Nanobody mutations against Sutterella NapD

The binder covers a surface of the Sutterella chaperone NapD that is built mostly from beta strands. Valines and aromatic side chains lie across it, with charged residues among and around them. The binder is a nanobody (VHH) of 122 residues. Nothing here has been made or assayed, and all structures and binding effects are predictions.

Target, possibly a single domain of the protein: MNYSSVVITLAAGAESRALKALSALEGLEVHHVDEASRRVVAVIEAETTGLEADVFERIRRTEGVIDVSLHAHYFEDEAATE

Starting nanobody: QVQLQESGGGLVQAGGSLRLSCAVSGSTLGVLSYDWYRQAPGKQRELVASLFTGLPPSYADSVKGRFTITRDNAKNTVYLQMNSLKPEDTAVYYCHAEKIRFGRGPGAEDYWGQGTQVTVSS

Predicted structure:
């Protein structure tokens, strides 16, 4: 299992619709919404890096999303050493 | 697991300053945020300041311009600089971390320190 933490930037005026769409995306979990900056902290969970890339692209294509930035990536092996 | 230990609390006169420290030990893999909360007697615990990965620091309205949250990665320590303290800032202050739940279902894991008392006298 692979995990990526991302920061998603939302277009002004599209926050509510974009958040609804993002909350419905398979493999994406929203953890925090910063209303002042219109940014969302979320985590991508997928079995492979290829599937992570698919989720990342679906986030990018979501109406009202203007940017997606990757901040950290974790492999299942790294998680297991905790 | 991550462990959090606060220090730096104490008694201070109104208008004074204190710096709280939160020593972070254990694995920080997958930490999404470090936060400071406070709880005054008879009140609900409230968020004071947050550092989320990839976001600028954020603050509760009641402390903006007076409090500053920072992280020193080399020391594995999170700080809360508290200036221009008021009696209403009197509370137990808690360090908190939110961490990814690797393979254990949706949501995040919450880690709490033991708390440190801050008392601001008039």
């Amino acid at each position: 299992m692979n995990y990526s933490s991302v920061v998603i930037t939302l277009a002004a005026g599209a926050e509510s619709r974009a958040l609804k769409a993002l909350s419905a995306l398979e493999g994406l979990e929203v953890h925090h919404v910063d209303e002042a900056s219109r940014r969302v902290v979320a985590v991508i969970e997928a079995e492979t890096t290829g599937l992570e890339a698919d989720v990342f692209e679906r986030i990018r294509r979501t109406e009202g999303v203007i940017d997606v930035s990757l901040h950290a990536h974790y492999f299942e092996d790294e998680a297991a050493t905790e | 697991q991550v462990q959090l230990q606060e220090s730096g609390g104490g008694l201070v006169q109104a208008g004074g300053s204190l710096r709280l420290s939160c020593a972070v030990s254990g694995s920080t893999l997958g930490v999404l945020s470090y936060d400071w909360y406070r709880q005054a007697p008879g009140k609900q615990r409230e968020l004071v300041a947050s550092l989320f990965t990839g976001l600028p620091p954020s603050y509760a309205d009641s402390v903006k311009g007076r409090f500053t949250i920072t992280r020193d990665n080399a020391k594995n320590t999170v700080y809360l600089q508290m200036n221009s303290l008021k009696p209403e800032d009197t509370a137990v202050y808690y360090c908190h971390a939110e961490k990814i739940r690797f393979g254990r279902g949706p949501g995040a894991e919450d880690y709490w320190g033991q708390g440190t008392q801050v008392t601001v006298s008039s």

Numbering runs sequentially along each chain and follows no antibody scheme. At the start, the binder's CDR1 lies against target H31, V43, Y74 and E78. CDR2 covers target H32, R39 and V41, and CDR3 reaches target Y3, E29, V43, Y74, A79 and E82. Each trial makes one mutation in the best design so far and is compared with that design.

Trial 1. After F102V in CDR3, the binder is predicted to bind more loosely. The phenylalanine rests against target Y3, Y74 and A79, while the valine variant has no reliable placement on the target. A short, branched side chain probably cannot replace a broad ring beside two tyrosines. F102 stays.

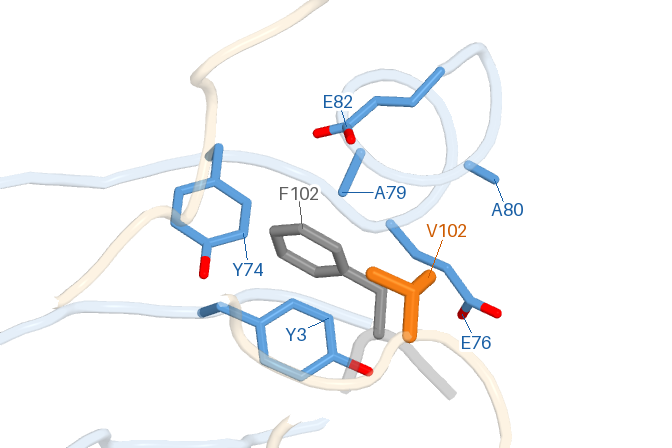
F102V near target Y3, Y74 and A79, with the old side chain in gray, the new one in orange and target residues in blue. Here and below, any dashes link polar atoms that lie close in one sampled model; a bond that most other predictions lack is treated as absent in the text.

Trial 2. With G54K in CDR2, affinity for the target is expected to decrease. The glycine only grazes target V7 and H71, and with lysine the complex cannot be modelled with confidence. A long, positively charged side chain may be a poor match for this spot. The mutation is dropped.

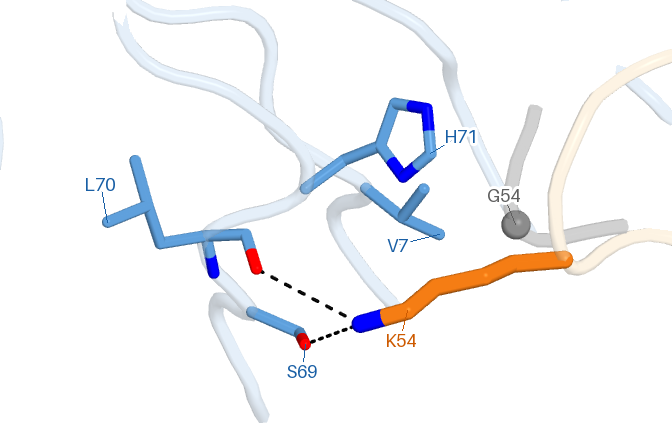
G54K with target V7, S69, L70 and H71.

Trial 3. Against the target, the CDR1 variant L32S is predicted to perform far worse than the best design so far. The leucine sits on target H31 and V43, and the serine variant finds no convincing binding position. Small, polar serine presumably leaves this patch without its hydrophobic cover. L32 stays.

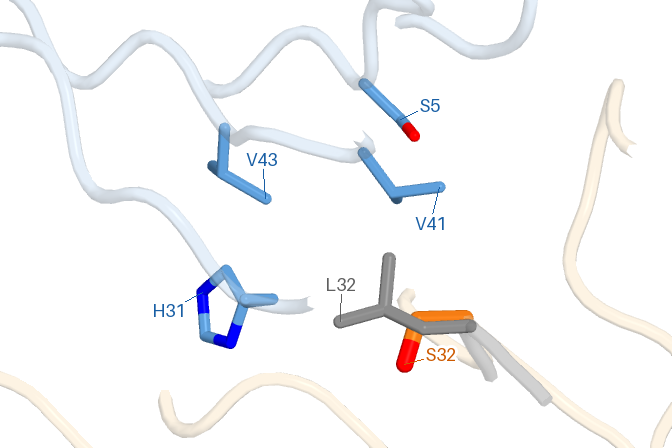
L32S with target S5, H31, V41 and V43.

Trial 4. The change is T53I in CDR2, and the predicted hold on the target is tighter. Threonine makes only glancing contact with target V7, V41 and H71, whereas isoleucine settles against V41. It keeps threonine's branched shape but trades the hydroxyl for more hydrocarbon, which likely suits a valine neighbor. T53I is carried forward.

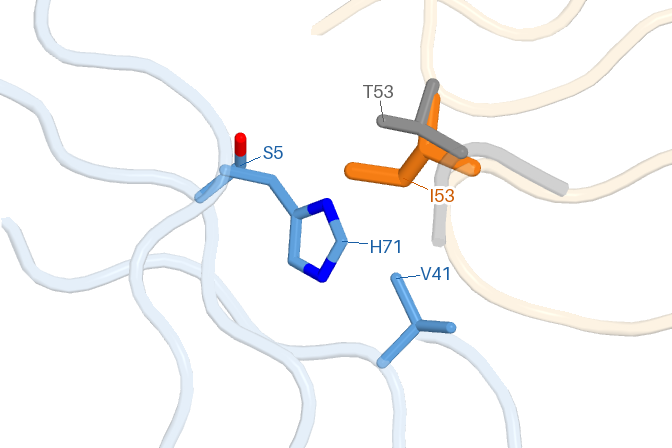
T53I with target S5, V41 and H71.

Trial 5. Here L55F in CDR2 sharply lowers predicted binding. The leucine lies against target R39 and V41, and no dependable arrangement emerges for the phenylalanine variant. Both residues are hydrophobic, so the bulk or flat shape of the ring is the likelier problem. L55 stays.

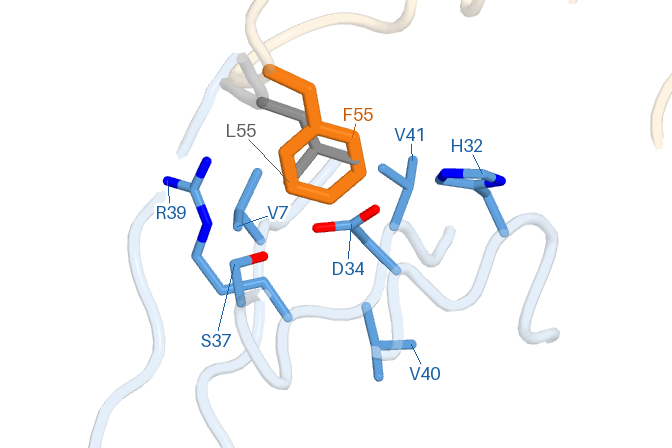
L55F with target D34, R39 and V41.

Trial 6. After G54E in CDR2, the binder is predicted to bind more tightly. Glycine brushes target V7, R39 and H71. Glutamate lays its side chain against V7 and H71 and forms a hydrogen bond to H71. A long side chain can therefore fit, and the contrast with lysine suggests that the acidic, hydrogen-bond-accepting tip matters. G54E joins T53I in the best design so far.

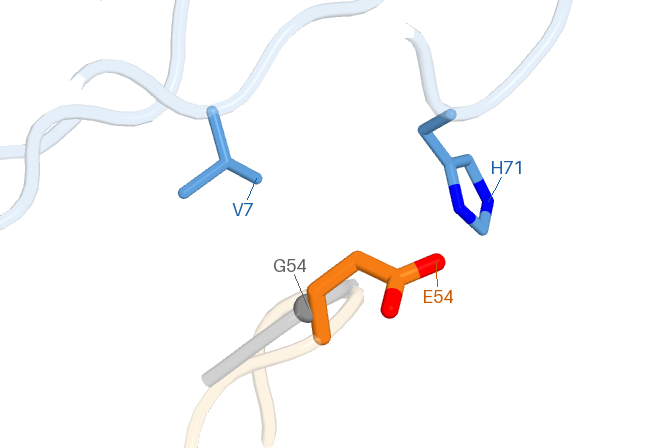
G54E with target V7 and H71.

Trial 7. With L29I in CDR1, affinity is expected to stay about the same. Leucine contacts target Y74 and E82, and isoleucine contacts Y74 and E78. Either isomer reaches the tyrosine, so the exact branching seems to matter little. With no clear gain, the mutation is not kept.

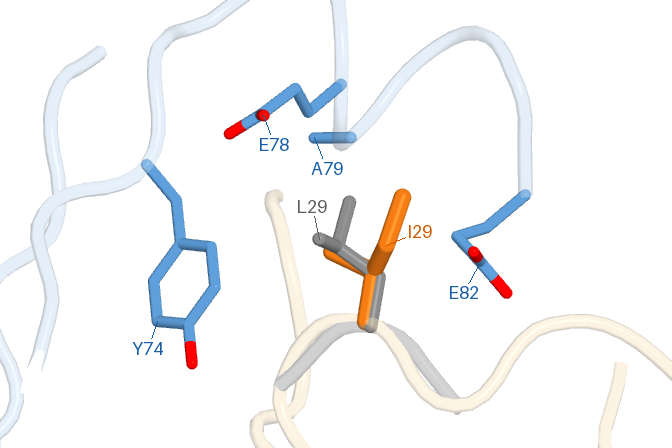
L29I with target Y74, E78 and E82.

Trial 8. The CDR3 variant F102L is predicted to perform far worse than the best design so far. Leucine touches the same target residues as phenylalanine, Y3, Y74 and A79, so a change of partners does not explain the drop. The flat aromatic face may fit the tyrosines in a way that leucine cannot. F102 stays.

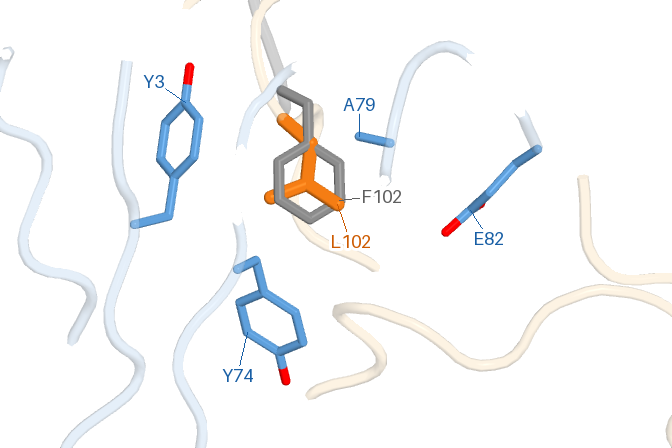
F102L with target Y3, Y74 and A79.

Trial 9. The change is F102M, and the modelled hold on the target is looser. Methionine also preserves the contacts with target Y3, Y74 and A79. Long, flexible and hydrophobic, it still falls short of phenylalanine, which again points to the ring as the useful feature. The mutation is dropped.

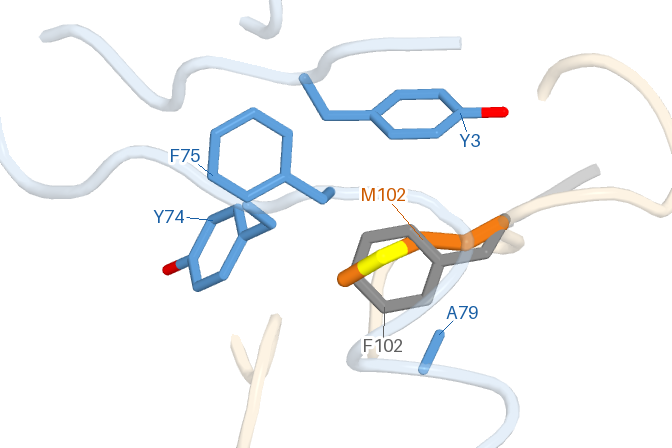
F102M with target Y3, Y74 and A79.

Trial 10. Here P56F in CDR2 greatly lowers predicted binding. Proline scarcely reaches target R39, while phenylalanine spreads over V7, D34, R39 and V41. Its neighbors pay for this: binder F52 loses target V41, and binder E54 loses both its contact with V7 and its hydrogen bond to H71. The ring probably crowds them out, and removing proline may also relax the loop. P56 stays.

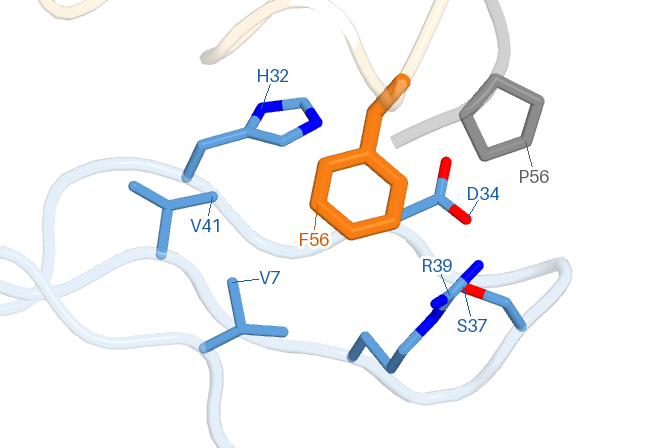
P56F with target V7, D34, R39 and V41.

Trial 11. After L29E in CDR1, the binder is expected to bind more tightly. Glutamate keeps leucine's contact with target Y74 but gives up the one with E82, and binder F102 no longer touches target A79. These contacts do not explain the gain, which is unexpected for an acid placed near the target's acidic tail. L29E is carried forward with T53I and G54E.

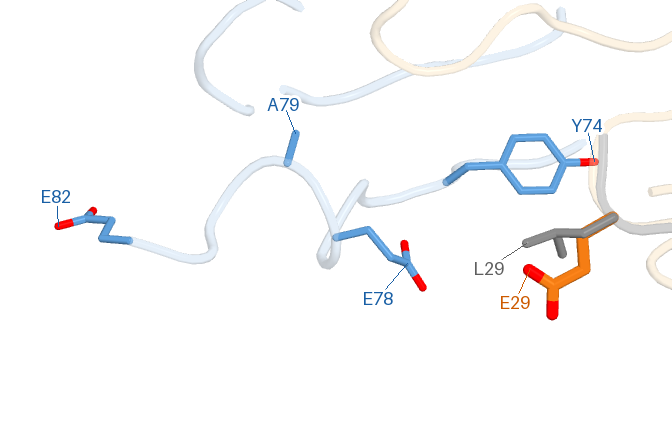
L29E with target Y74, E78 and E82.

Trial 12. With F102L, now in the design containing L29E, computed affinity decreases steeply. Phenylalanine here lies against target Y3, Y74 and E76. Leucine retains only the tyrosines, and binder I100 loses its contact with target Y3 as well. The predicted preference for the ring thus holds in both backgrounds, and F102 stays.

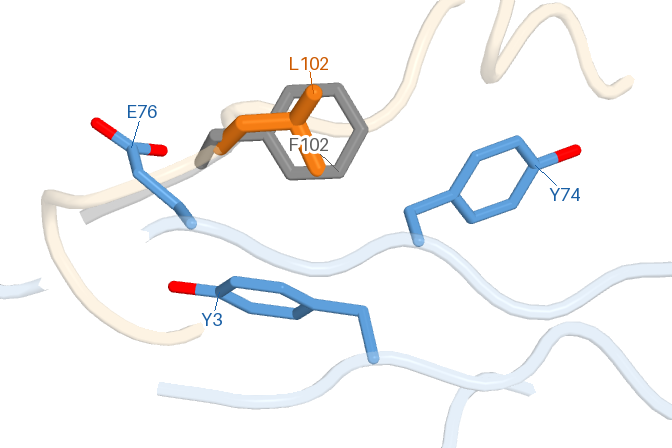
F102L with target Y3, Y74 and E76.

Trial 13. The CDR3 variant G107R is predicted to perform worse than the best design so far. The glycine backbone forms a hydrogen bond to target E29, whereas arginine only skims target E29 and H31 and makes no salt bridge. Binder P106 gains contacts with target E29 and E45 and a backbone hydrogen bond to H31, but binder E98 loses its own hydrogen bond to H31. The loop appears to rearrange at a net cost, so G107 stays.

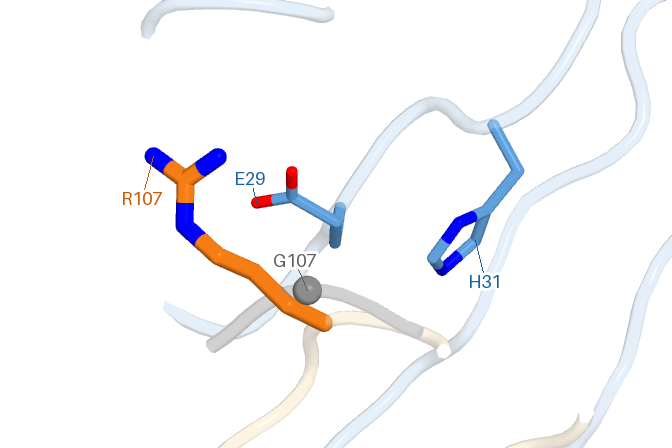
G107R with target E29 and H31.

Trial 14. The change is E54K in CDR2, and the predicted hold is much looser. Glutamate supplies packing against target V7 and H71 and a hydrogen bond to H71, while the lysine variant cannot be placed with any certainty. Lysine cannot accept a hydrogen bond at its charged tip, and it may be repelled by nearby target R39. E54 stays.

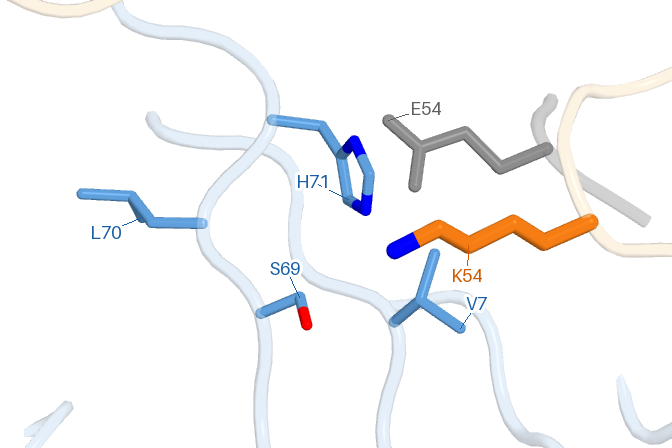
E54K with target V7, S69, L70 and H71.

Trial 15. Here L32E in CDR1 strongly lowers predicted binding. Leucine's fit against target H31 and V43 gives way to a complex of uncertain geometry. Burying a carboxylate beside a valine would cost it its surrounding water, a penalty the neighboring histidine seems unable to repay. The mutation is dropped.

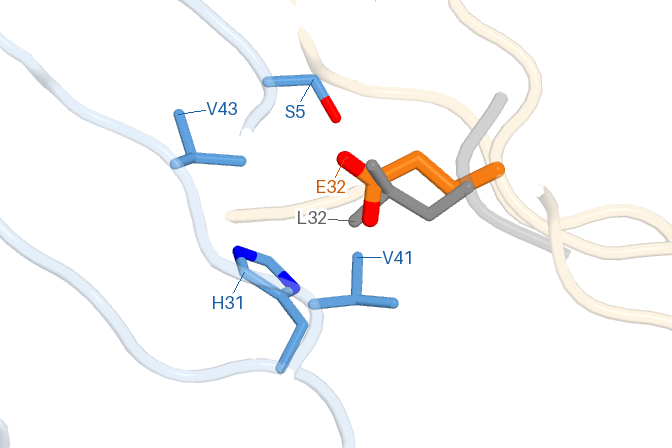
L32E with target H31, V41 and V43.

Trial 16. After L32R, the binder is predicted to bind far more loosely. Again no trustworthy model of the complex results once leucine is removed from target H31 and V43. Small polar, acidic and basic replacements all fare badly, which suggests that this position needs a nonpolar side chain. L32 stays.

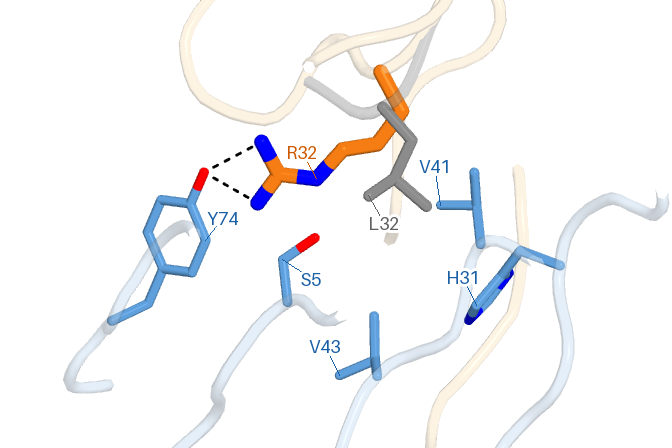
L32R with target H31, V43 and Y74.

Trial 17. With G107N in CDR3, affinity is expected to decrease. The backbone hydrogen bond to target E29 disappears, and asparagine lies only lightly against target E29 and H31. Binder G105 and P106 gain backbone hydrogen bonds to target E45 and H31 respectively, and P106 meets target E29, but binder E98 again lets go of H31. The resemblance to the arginine result suggests that the loop depends on glycine's small size or backbone freedom. G107 stays.

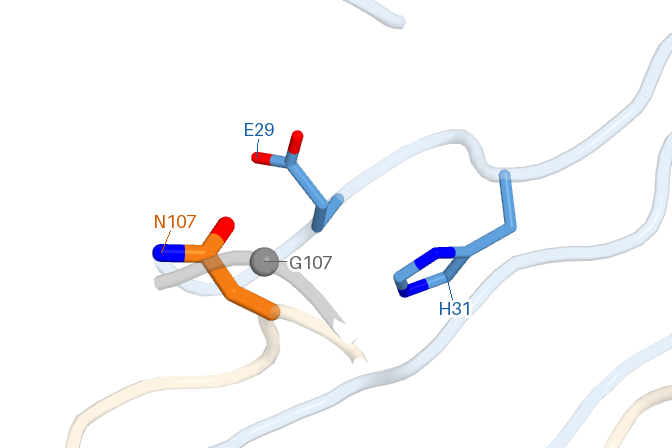
G107N with target E29 and H31.

Trial 18. The P56F variant, this time carrying L29E, is predicted to perform far worse than the best design so far. As before, phenylalanine replaces proline's faint contact with target R39 by covering V7, D34, R39 and V41. The binder shifts on the target and its F102 picks up target A79, but its F52 loses V41 and its E54 loses both packing and hydrogen bonding with H71. The added contacts seem to be worth less than those displaced, and P56 stays.

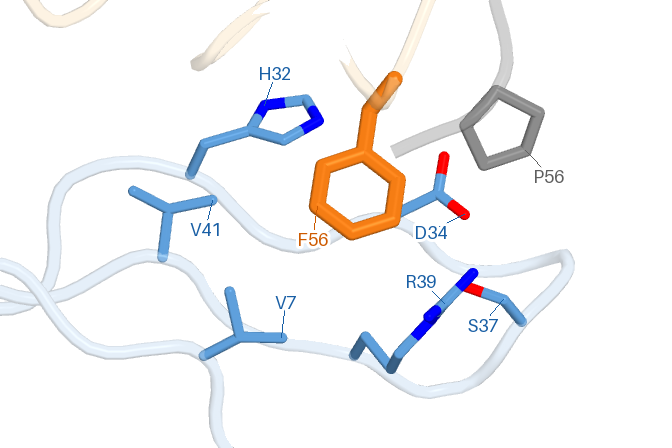
P56F with target V7, D34, R39 and V41.

Trial 19. The change is G30I in CDR1, and the modelled hold is much looser. Glycine's backbone hydrogen bond to target Y74 is replaced by isoleucine packing against that residue. Binder I53 gains target V7, but the hydrogen bonds from binder E98 to target H31 and from the binder G103 backbone to target Y3 are lost. The added bulk probably disturbs how both CDR1 and CDR3 sit. G30 stays.

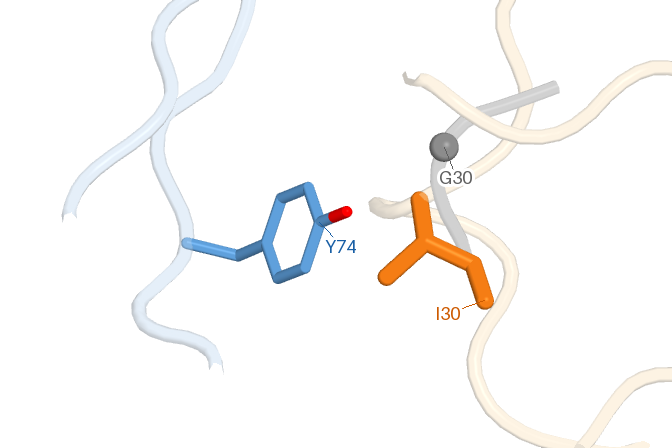
G30I with target Y74.

The best design overall is the one from trial 11, carrying L29E, T53I and G54E. It is predicted to bind far better than the starting nanobody, though confidence in its modelled interface is only moderate.

Final nanobody: QVQLQESGGGLVQAGGSLRLSCAVSGSTEGVLSYDWYRQAPGKQRELVASLFIELPPSYADSVKGRFTITRDNAKNTVYLQMNSLKPEDTAVYYCHAEKIRFGRGPGAEDYWGQGTQVTVSS

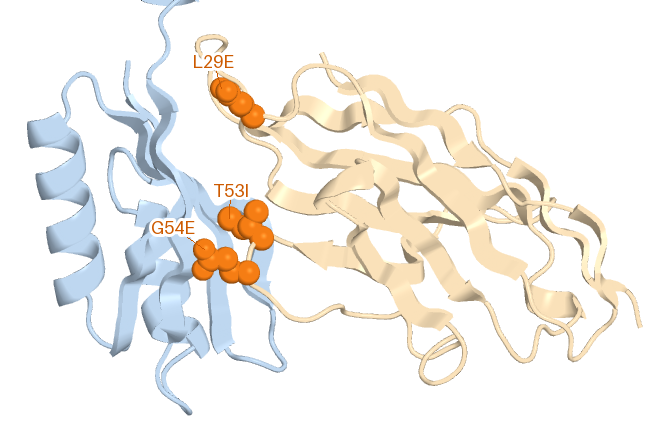
The whole final complex, with the target in pale blue, the binder in pale orange and side chains that differ from the start as orange spheres.

On this target, the predictions favor a close nonpolar fit over the strands, supported by well-placed hydrogen bonds. They favor leucine at binder position 32, over target H31 and V43, and an aromatic ring at 102, against target Y3 and Y74. In CDR2 they favor isoleucine at 53, on target V41 and H71, and leucine at 55, on D34, R39 and V41. Between these, glutamate at 54 reaches target V7 and forms a hydrogen bond to H71. Binder position 29, beside target Y74, is more tolerant, and glutamate does best of the residues tried, for reasons that remain unclear.

Glycine is preferred at binder positions 30 and 107, where the backbone forms hydrogen bonds to target Y74 and E29. Binder F52, E98, I100 and G103 also carry the modelled interface, but none is mutated, so their preferences are untested. The predictions weigh against polar or charged residues at 32, lysine at 54, phenylalanine at 55 or 56, and valine, leucine or methionine at 102. They also weigh against bulk that gains contacts for itself while breaking established hydrogen bonds.